Biochemist: How does a nanobody grip a partly greasy helix while also satisfying the polar backbone of the strand beside it? That is the problem posed by this site on the KTSC domain-containing protein from Agrilactobacillus composti.

The target sequence is MIQLIELKLLSQSGNIVTYEFIVESEQRGQVQYNFESGQYRVEQQTITKYPTSYLVHLIAKLAEFSNLNQFPNSYTIAWY

The starting nanobody is QVQLVESGGGLVQAGDSLRLSCAASGLNSSNSIMGWFRQAPGREREFVASILYSGETTYGTDSVKGRFAISRDNAKNTMYLQMNSLKPEDTAVYYCAALSFDSGGWGRMYWGQGTQVTVSS

Predicted complex (target, then binder):
Amino acid sequence: MIQLIELKLLSQSGNIVTYEFIVESEQRGQVQYNFESGQYRVEQQTITKYPTSYLVHLIAKLAEFSNLNQFPNSYTIAWY
Amino acid sequence: QVQLVESGGGLVQAGDSLRLSCAASGLNSSNSIMGWFRQAPGREREFVASILYSGETTYGTDSVKGRFAISRDNAKNTMYLQMNSLKPEDTAVYYCAALSFDSGGWGRMYWGQGTQVTVSS
């Protein structure tokens, strides 16, 4: 069974990107990622209703975007 | 300063077991999530397992579930991955990862340097 998080870039201001995330096409939230410091802030607790692998995948993907210095307007994180 | 150091990798035969360790220093473990990722050559990094301070665990694929067991010793600030019935497709660099949170709601993700696991047929 494939698990999904959909991402949509909402803004980029200074060193911070803000993404909307949608877990399993059901629960929405926002995440801020500071691509200079590597710090993140998840502003909705809806992701905590899911196994911790969802949060881990979300943050790991944002770190990957930061390492590549590429922040797509939309992206789908998928894993088994 | 936070450091994650993996150990326990090596070359083994199919069917063997290995136990990986990840020693964390500088990490506030009571407010952290720890986990394992792996990356085989030419493939994307893959989630293996994660564990909360409480001991609650999550596993990646069904093929890992049932063969691998994640655990942590909070007193030692160390996480383990027991890998049983190893297969050649388990060959990868295994990375320790940790997510932390501060009182302001900001967190950080940390990565270890990785440890190679090679499973020959």

Structural biologist: Its framework and CDR2 meet the helix, while CDR3 spans helix and strand. All structures and binding outcomes here are computed predictions, not measurements. Numbering is sequential along each chain, with no antibody scheme.

Biochemist: What does Leu52Ser do in CDR2?

Structural biologist: It comes out ahead in the prediction and becomes the running best. Leucine rests against the target's Thr52, whereas serine only grazes it. Perhaps the smaller side chain relieves crowding.

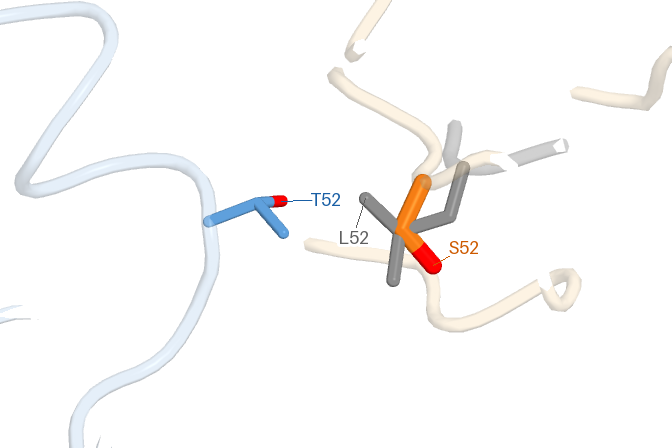
Leu52Ser beside target Thr52, with the old side chain gray, the new one orange and target residues blue. Only one of the repeated predictions is pictured each time, with dashes for its possible hydrogen bonds; the description keeps to bonds found in a majority of the models.

Biochemist: And Leu99Phe+Arg108Tyr, in CDR3?

Structural biologist: Computed binding goes down, so neither stays. Leucine touches the target's Tyr40, Leu55, Val56 and Ile59; phenylalanine keeps only Val56 and Ile59. Tyrosine trades arginine's hydrogen bond to the target's Ser37 backbone for one to Gln39. Either edit could be responsible.

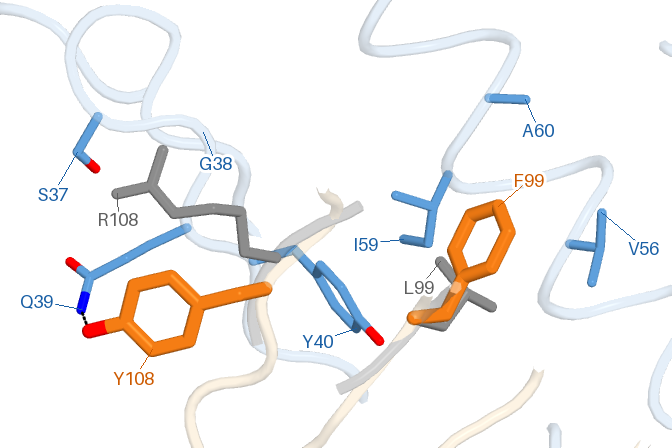
Leu99Phe+Arg108Tyr with target Ser37, Gln39, Tyr40, Val56 and Ile59.

Biochemist: What about Thr58Val+Gly104Thr?

Structural biologist: The pair underperforms in silico and is dropped. In CDR2, valine lies against the target's Pro51 and Ser53 as threonine does, and CDR3 position 104 still skims target Arg41. The contacts don't explain the loss.

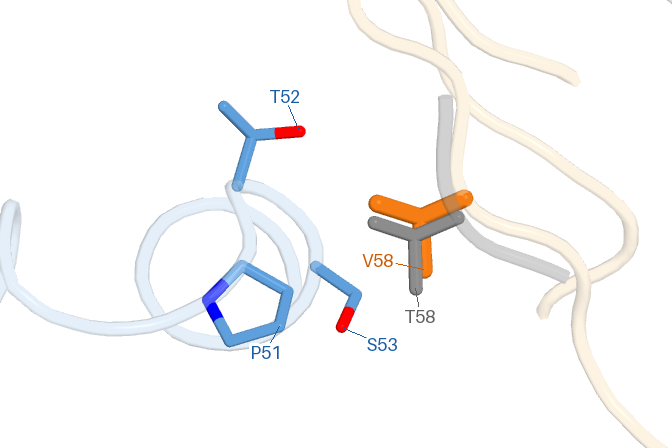
Thr58Val with target Pro51, Thr52 and Ser53.

Biochemist: How does Asn31Thr+Gly104Thr fare?

Structural biologist: Predicted affinity is about the same, and the running best stands. Neither residue at CDR1 position 31 holds a contact, and position 104 remains at the fringe, near target Arg41.

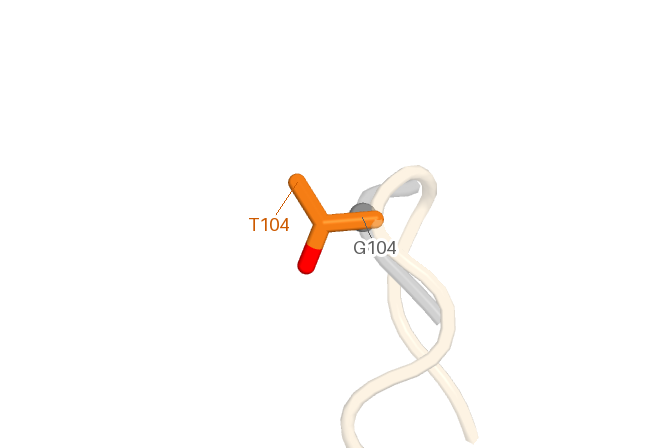
Gly104Thr, with no target residue close enough to draw.

Biochemist: And Thr58Val+Ser100Ala?

Structural biologist: That trial comes out behind in the prediction and is set aside. Valine keeps target Ser53 but loses Pro51, and alanine in CDR3 gives up serine's backbone hydrogen bond with target Tyr40. Either loss may matter.

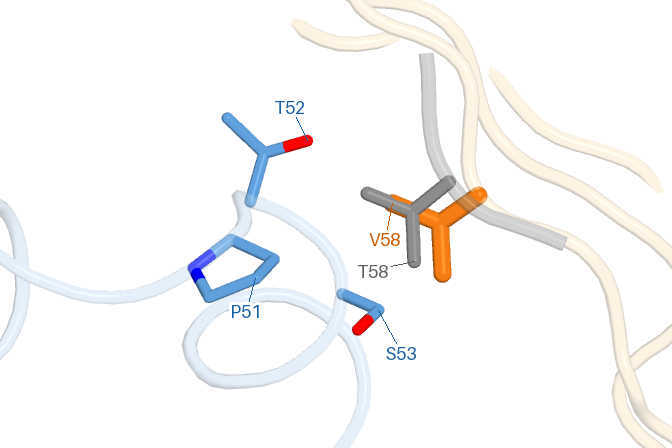
Thr58Val beside target Pro51, Thr52 and Ser53.

Biochemist: What happens with Ile33Trp+Gly107Leu?

Structural biologist: Computed binding goes down sharply, and both are discarded. Tryptophan in CDR1 touches target Thr52, as isoleucine does. Leucine in CDR3 reaches target Leu55, but its backbone pairs with Val42 where glycine's pairs with Tyr40. The nanobody shifts, and its Ser50 loses a hydrogen bond to target Thr52. Added bulk at either position may displace it.

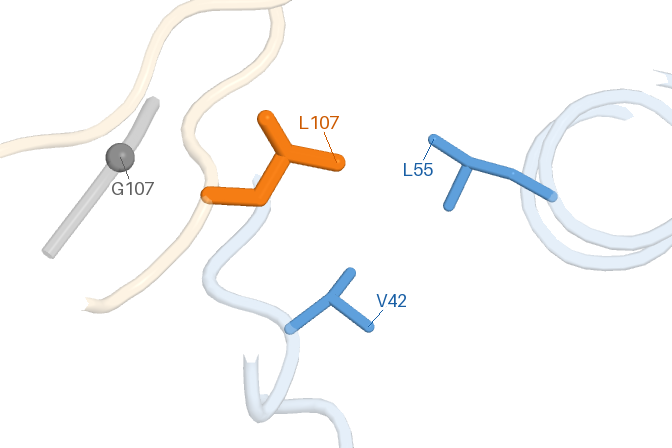
Gly107Leu with target Val42 and Leu55, the old binder laid onto the new pose.

Biochemist: What about Thr57Pro+Thr58Val, in CDR2?

Structural biologist: Predicted affinity is higher, and both join the running best. Binder position 57 makes no lasting contact before or after, and valine retains the target's Pro51 and Ser53. Proline restricts the backbone and might steady the loop, but this trial doesn't isolate it.

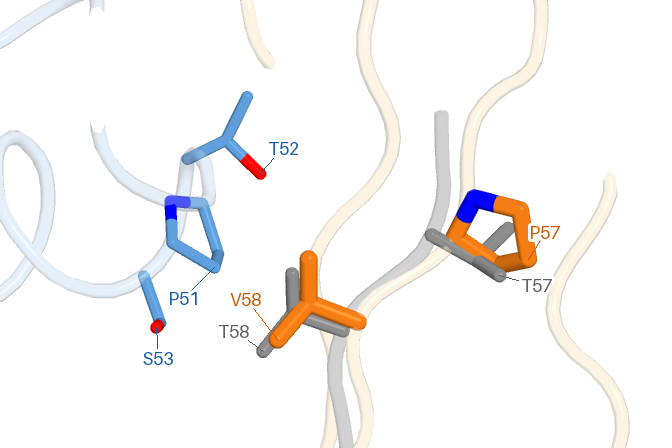
Thr57Pro+Thr58Val with target Pro51, Thr52 and Ser53.

Biochemist: And Leu99Ile+Gly104Lys?

Structural biologist: They fall far behind in the prediction and aren't kept. Isoleucine touches the same target residues as leucine, and lysine preserves the backbone hydrogen bond that Gly104 now makes with target Arg41. Elsewhere, binder Phe47 loses target Val56, and binder Val58 loses target Ser53. Isoleucine's branching could disturb the fit, or lysine's charge could sit poorly near Arg41.

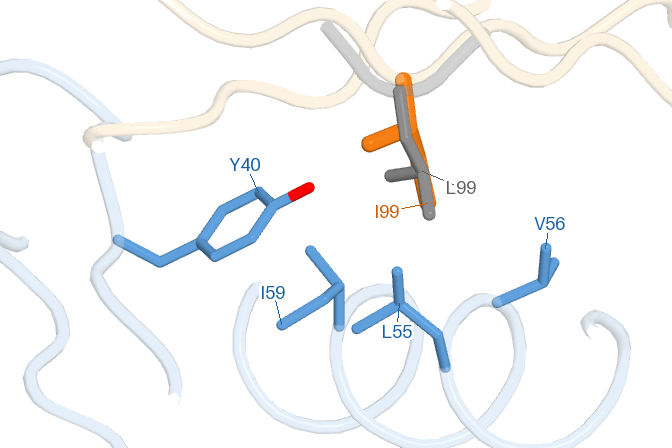
Leu99Ile with target Tyr40, Leu55, Val56 and Ile59.

Biochemist: What comes of Ser52Tyr+Gly107Met?

Structural biologist: The pair is computed to be strongly unfavorable and is dropped. Tyrosine presses on target Thr52, which serine only brushes. Methionine keeps glycine's backbone bond and adds contact with the target's Tyr40, Val42, Leu55 and Ile59. However, binder Leu99 and Phe101 both lose Tyr40, and Leu99 loses Val56, so methionine may be competing with its neighbors for space.

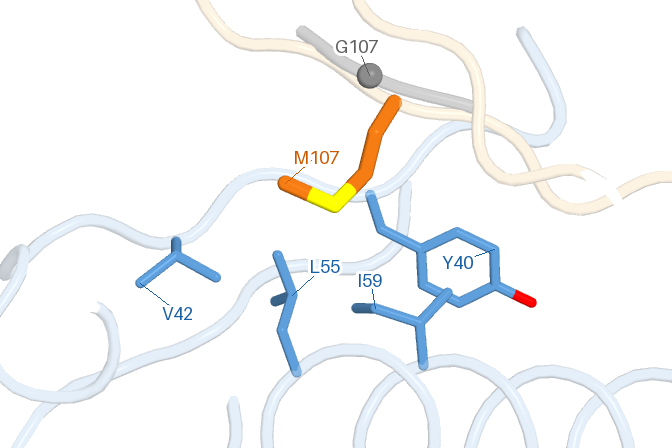
Gly107Met with target Tyr40, Val42, Leu55 and Ile59.

Biochemist: And Ser50Arg+Asp102Glu?

Structural biologist: Predicted affinity is far lower, so the running best holds. Beforehand, Ser50 in CDR2 hydrogen-bonds to the target's Thr52 and Ser53 backbone, while Asp102 in CDR3 grazes target Gln39. The edited nanobody can't be placed reliably, leaving its contacts unknown. Arginine may be too long for serine's spot.

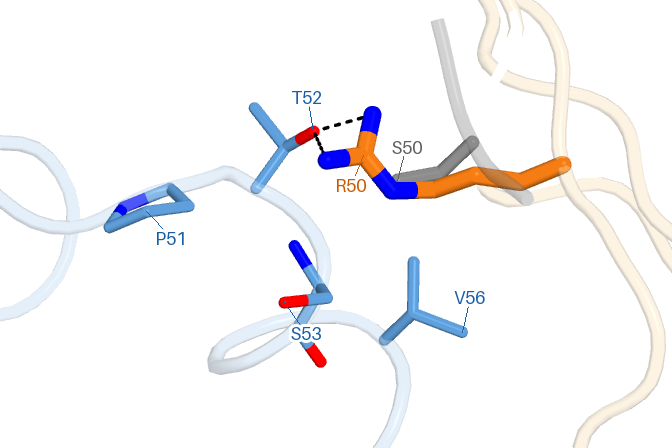
Ser50Arg with target Pro51, Thr52, Ser53 and Val56.

Biochemist: How about Val58Gly+Gly104Thr?

Structural biologist: Computed binding is essentially unchanged, and neither is adopted. Glycine gives up the target's Pro51 and Ser53 and just skims Thr52; threonine loses the backbone bond with target Arg41. Binder Ile33 and Phe37 pick up target Leu55 and Ala60, respectively, which may compensate.

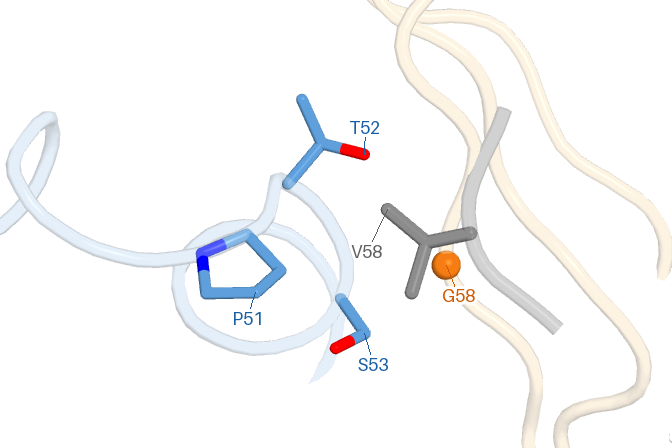
Val58Gly with target Pro51, Thr52 and Ser53.

Biochemist: What does Ser29Phe+Tyr53Arg do?

Structural biologist: It outperforms in silico and becomes the running best. Neither position, in CDR1 and CDR2 respectively, has a persistent target contact before or after, and binder Gly104 loses its backbone bond with target Arg41. The contacts leave this gain unexplained.

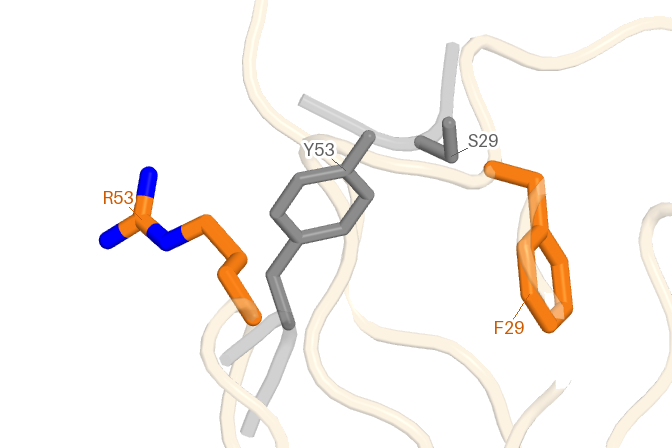
Ser29Phe+Tyr53Arg, with no target residue close enough to draw.

Biochemist: And Ser32Ala+Gly104Thr?

Structural biologist: The prediction is about level, so nothing carries forward. CDR1 position 32 has no stable contact either way, and threonine, like glycine, hardly reaches target Arg41.

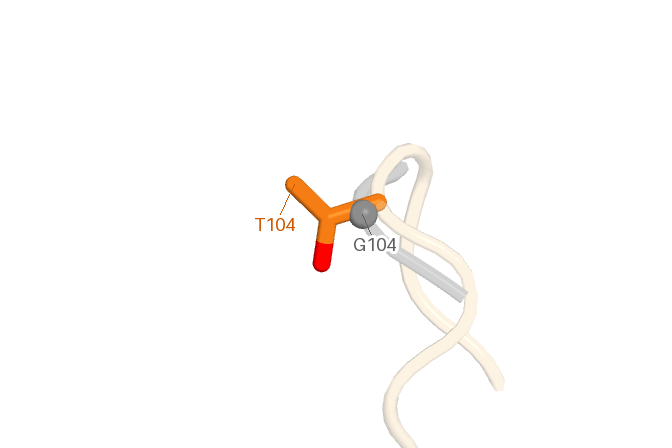
Gly104Thr, with no target residue within drawing distance.

Biochemist: What about Gly107Trp+Arg108His?

Structural biologist: Computed binding goes down steeply, and the pair is rejected. Tryptophan keeps the backbone bond to target Tyr40 and reaches Val42 and Leu55. Histidine loses arginine's bond to target Ser37 and only brushes Gln39 and Tyr40. The hold on the helix also changes, with binder Ser50 losing its bond to target Thr52. Both crowding and lost hydrogen bonds could contribute.

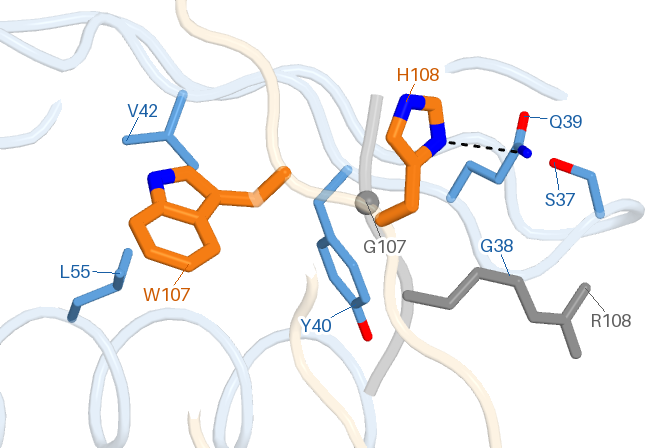
Gly107Trp+Arg108His with target Ser37, Gln39, Tyr40, Val42 and Leu55.

Biochemist: And Ser100Asn+Gly107Asp?

Structural biologist: Predicted affinity is lower, so neither stays. Asparagine loses serine's hydrogen bond with target Tyr40. Aspartate keeps the backbone pairing and leans on that tyrosine, while binder Leu99 and Phe101 lose touch with it. A new contact between binder Trp106 and target Ile16 apparently doesn't make up the difference.

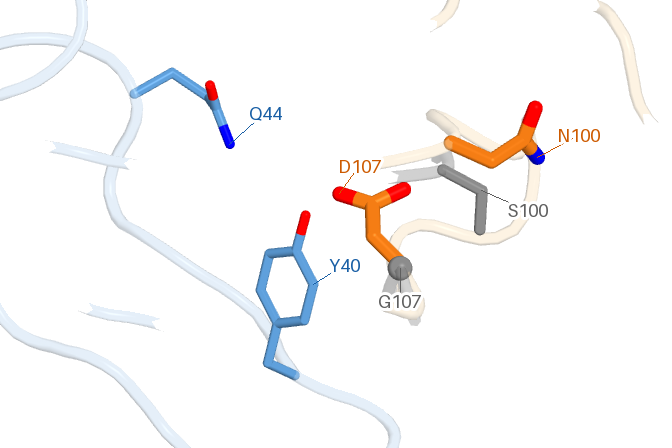
Ser100Asn+Gly107Asp with target Tyr40 and Gln44.

Biochemist: How does Ser52Asp+Ser100Gly fare?

Structural biologist: It underperforms badly in silico and is dropped. Aspartate sits more firmly against target Thr52, glycine loses the bond with target Tyr40, and binder Ser50 loses its bond to the target's Ser53 backbone. Those changes seem to outweigh new hydrogen bonds from binder Asp102 and Gly104 to target Gln39 and Arg41.

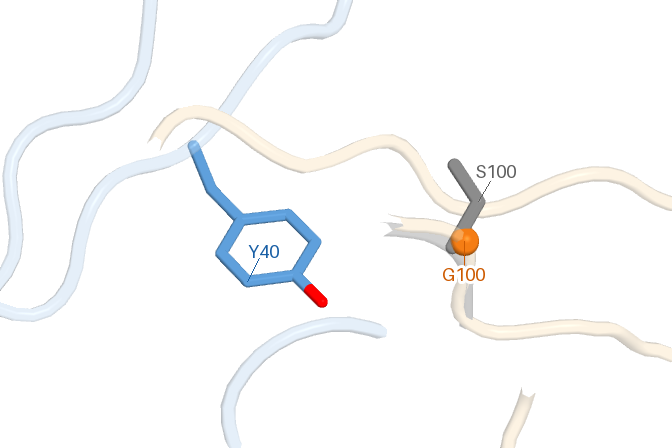
Ser100Gly with target Tyr40.

Biochemist: What about Ser50Asp+Gly107Asp?

Structural biologist: That comes out far behind in the prediction and isn't kept. Asp50 retains serine's hydrogen bonds and adds contact with the target's Thr52, Ser53 and Val56. Asp107 again pairs with and leans on target Tyr40, which binder Leu99 and Ser100 let go. Burying either carboxylate without a countercharge could be costly.

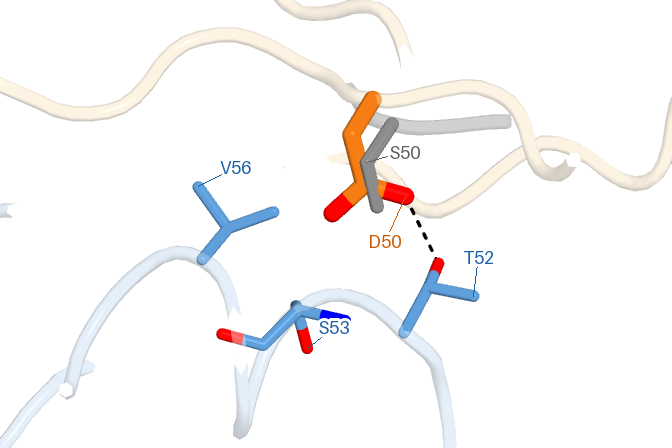
Ser50Asp with target Thr52, Ser53 and Val56.

Biochemist: And Ser52Lys?

Structural biologist: Predicted affinity is much lower, so serine stays. Lysine lies against target Thr52, which serine scarcely meets, and binder Ser50 loses its bond to the target's Ser53 backbone. This single edit suggests that a long side chain here disturbs the neighboring hydrogen bonding.

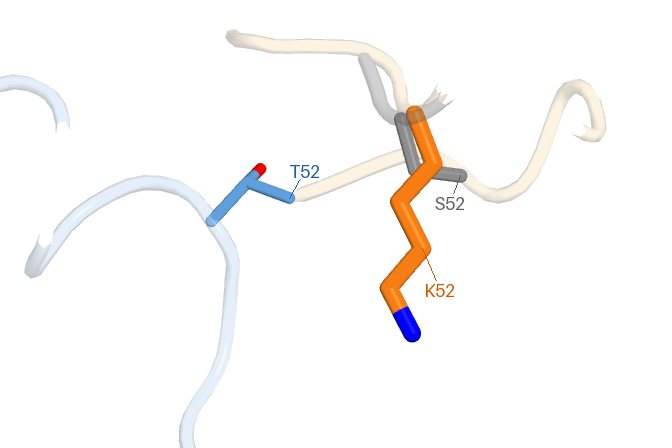
Ser52Lys with target Thr52.

Biochemist: Which design is best overall?

Structural biologist: The one carrying Ser29Phe+Leu52Ser+Tyr53Arg+Thr57Pro+Thr58Val. It comes out far ahead of the start in the prediction, with a confidently modelled interface.

Its sequence is QVQLVESGGGLVQAGDSLRLSCAASGLNFSNSIMGWFRQAPGREREFVASISRSGEPVYGTDSVKGRFAISRDNAKNTMYLQMNSLKPEDTAVYYCAALSFDSGGWGRMYWGQGTQVTVSS

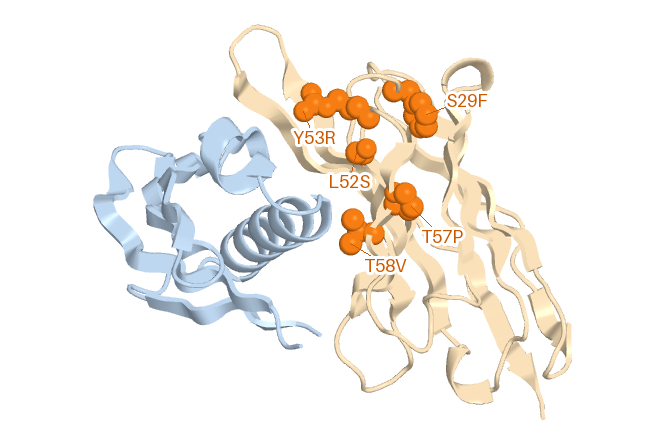
The whole final complex, with the target pale blue, the binder pale orange and side chains that differ from the start as orange spheres.

Biochemist: So what does this target want from a binder?

Structural biologist: On the helix, the predictions favor nonpolar cover from the binder's Ile33, Phe37, Phe47, Leu99 and Met109, with Ser50 supplying hydrogen bonds. Along the strand, they favor Gly107 and Ser100 bonding to target Tyr40, the aromatic Phe101 and Trp106 resting against it, and Arg108 reaching target Ser37. Several of these are never varied, so their roles rest on contacts alone.

The clearest preference is for a small serine at binder position 52, where leucine and lysine each do worse as the sole difference. Pro57 with Val58, and Phe29 with Arg53, are favored as pairs, for reasons the contacts don't reveal. The predictions argue against bulk or charge at binder positions 50 and 107, and against replacing Leu99, Ser100 or Arg108, though that evidence comes from paired edits. Above all, they favor preserving the fit around the target's Tyr40 and Thr52 over adding contacts with larger side chains.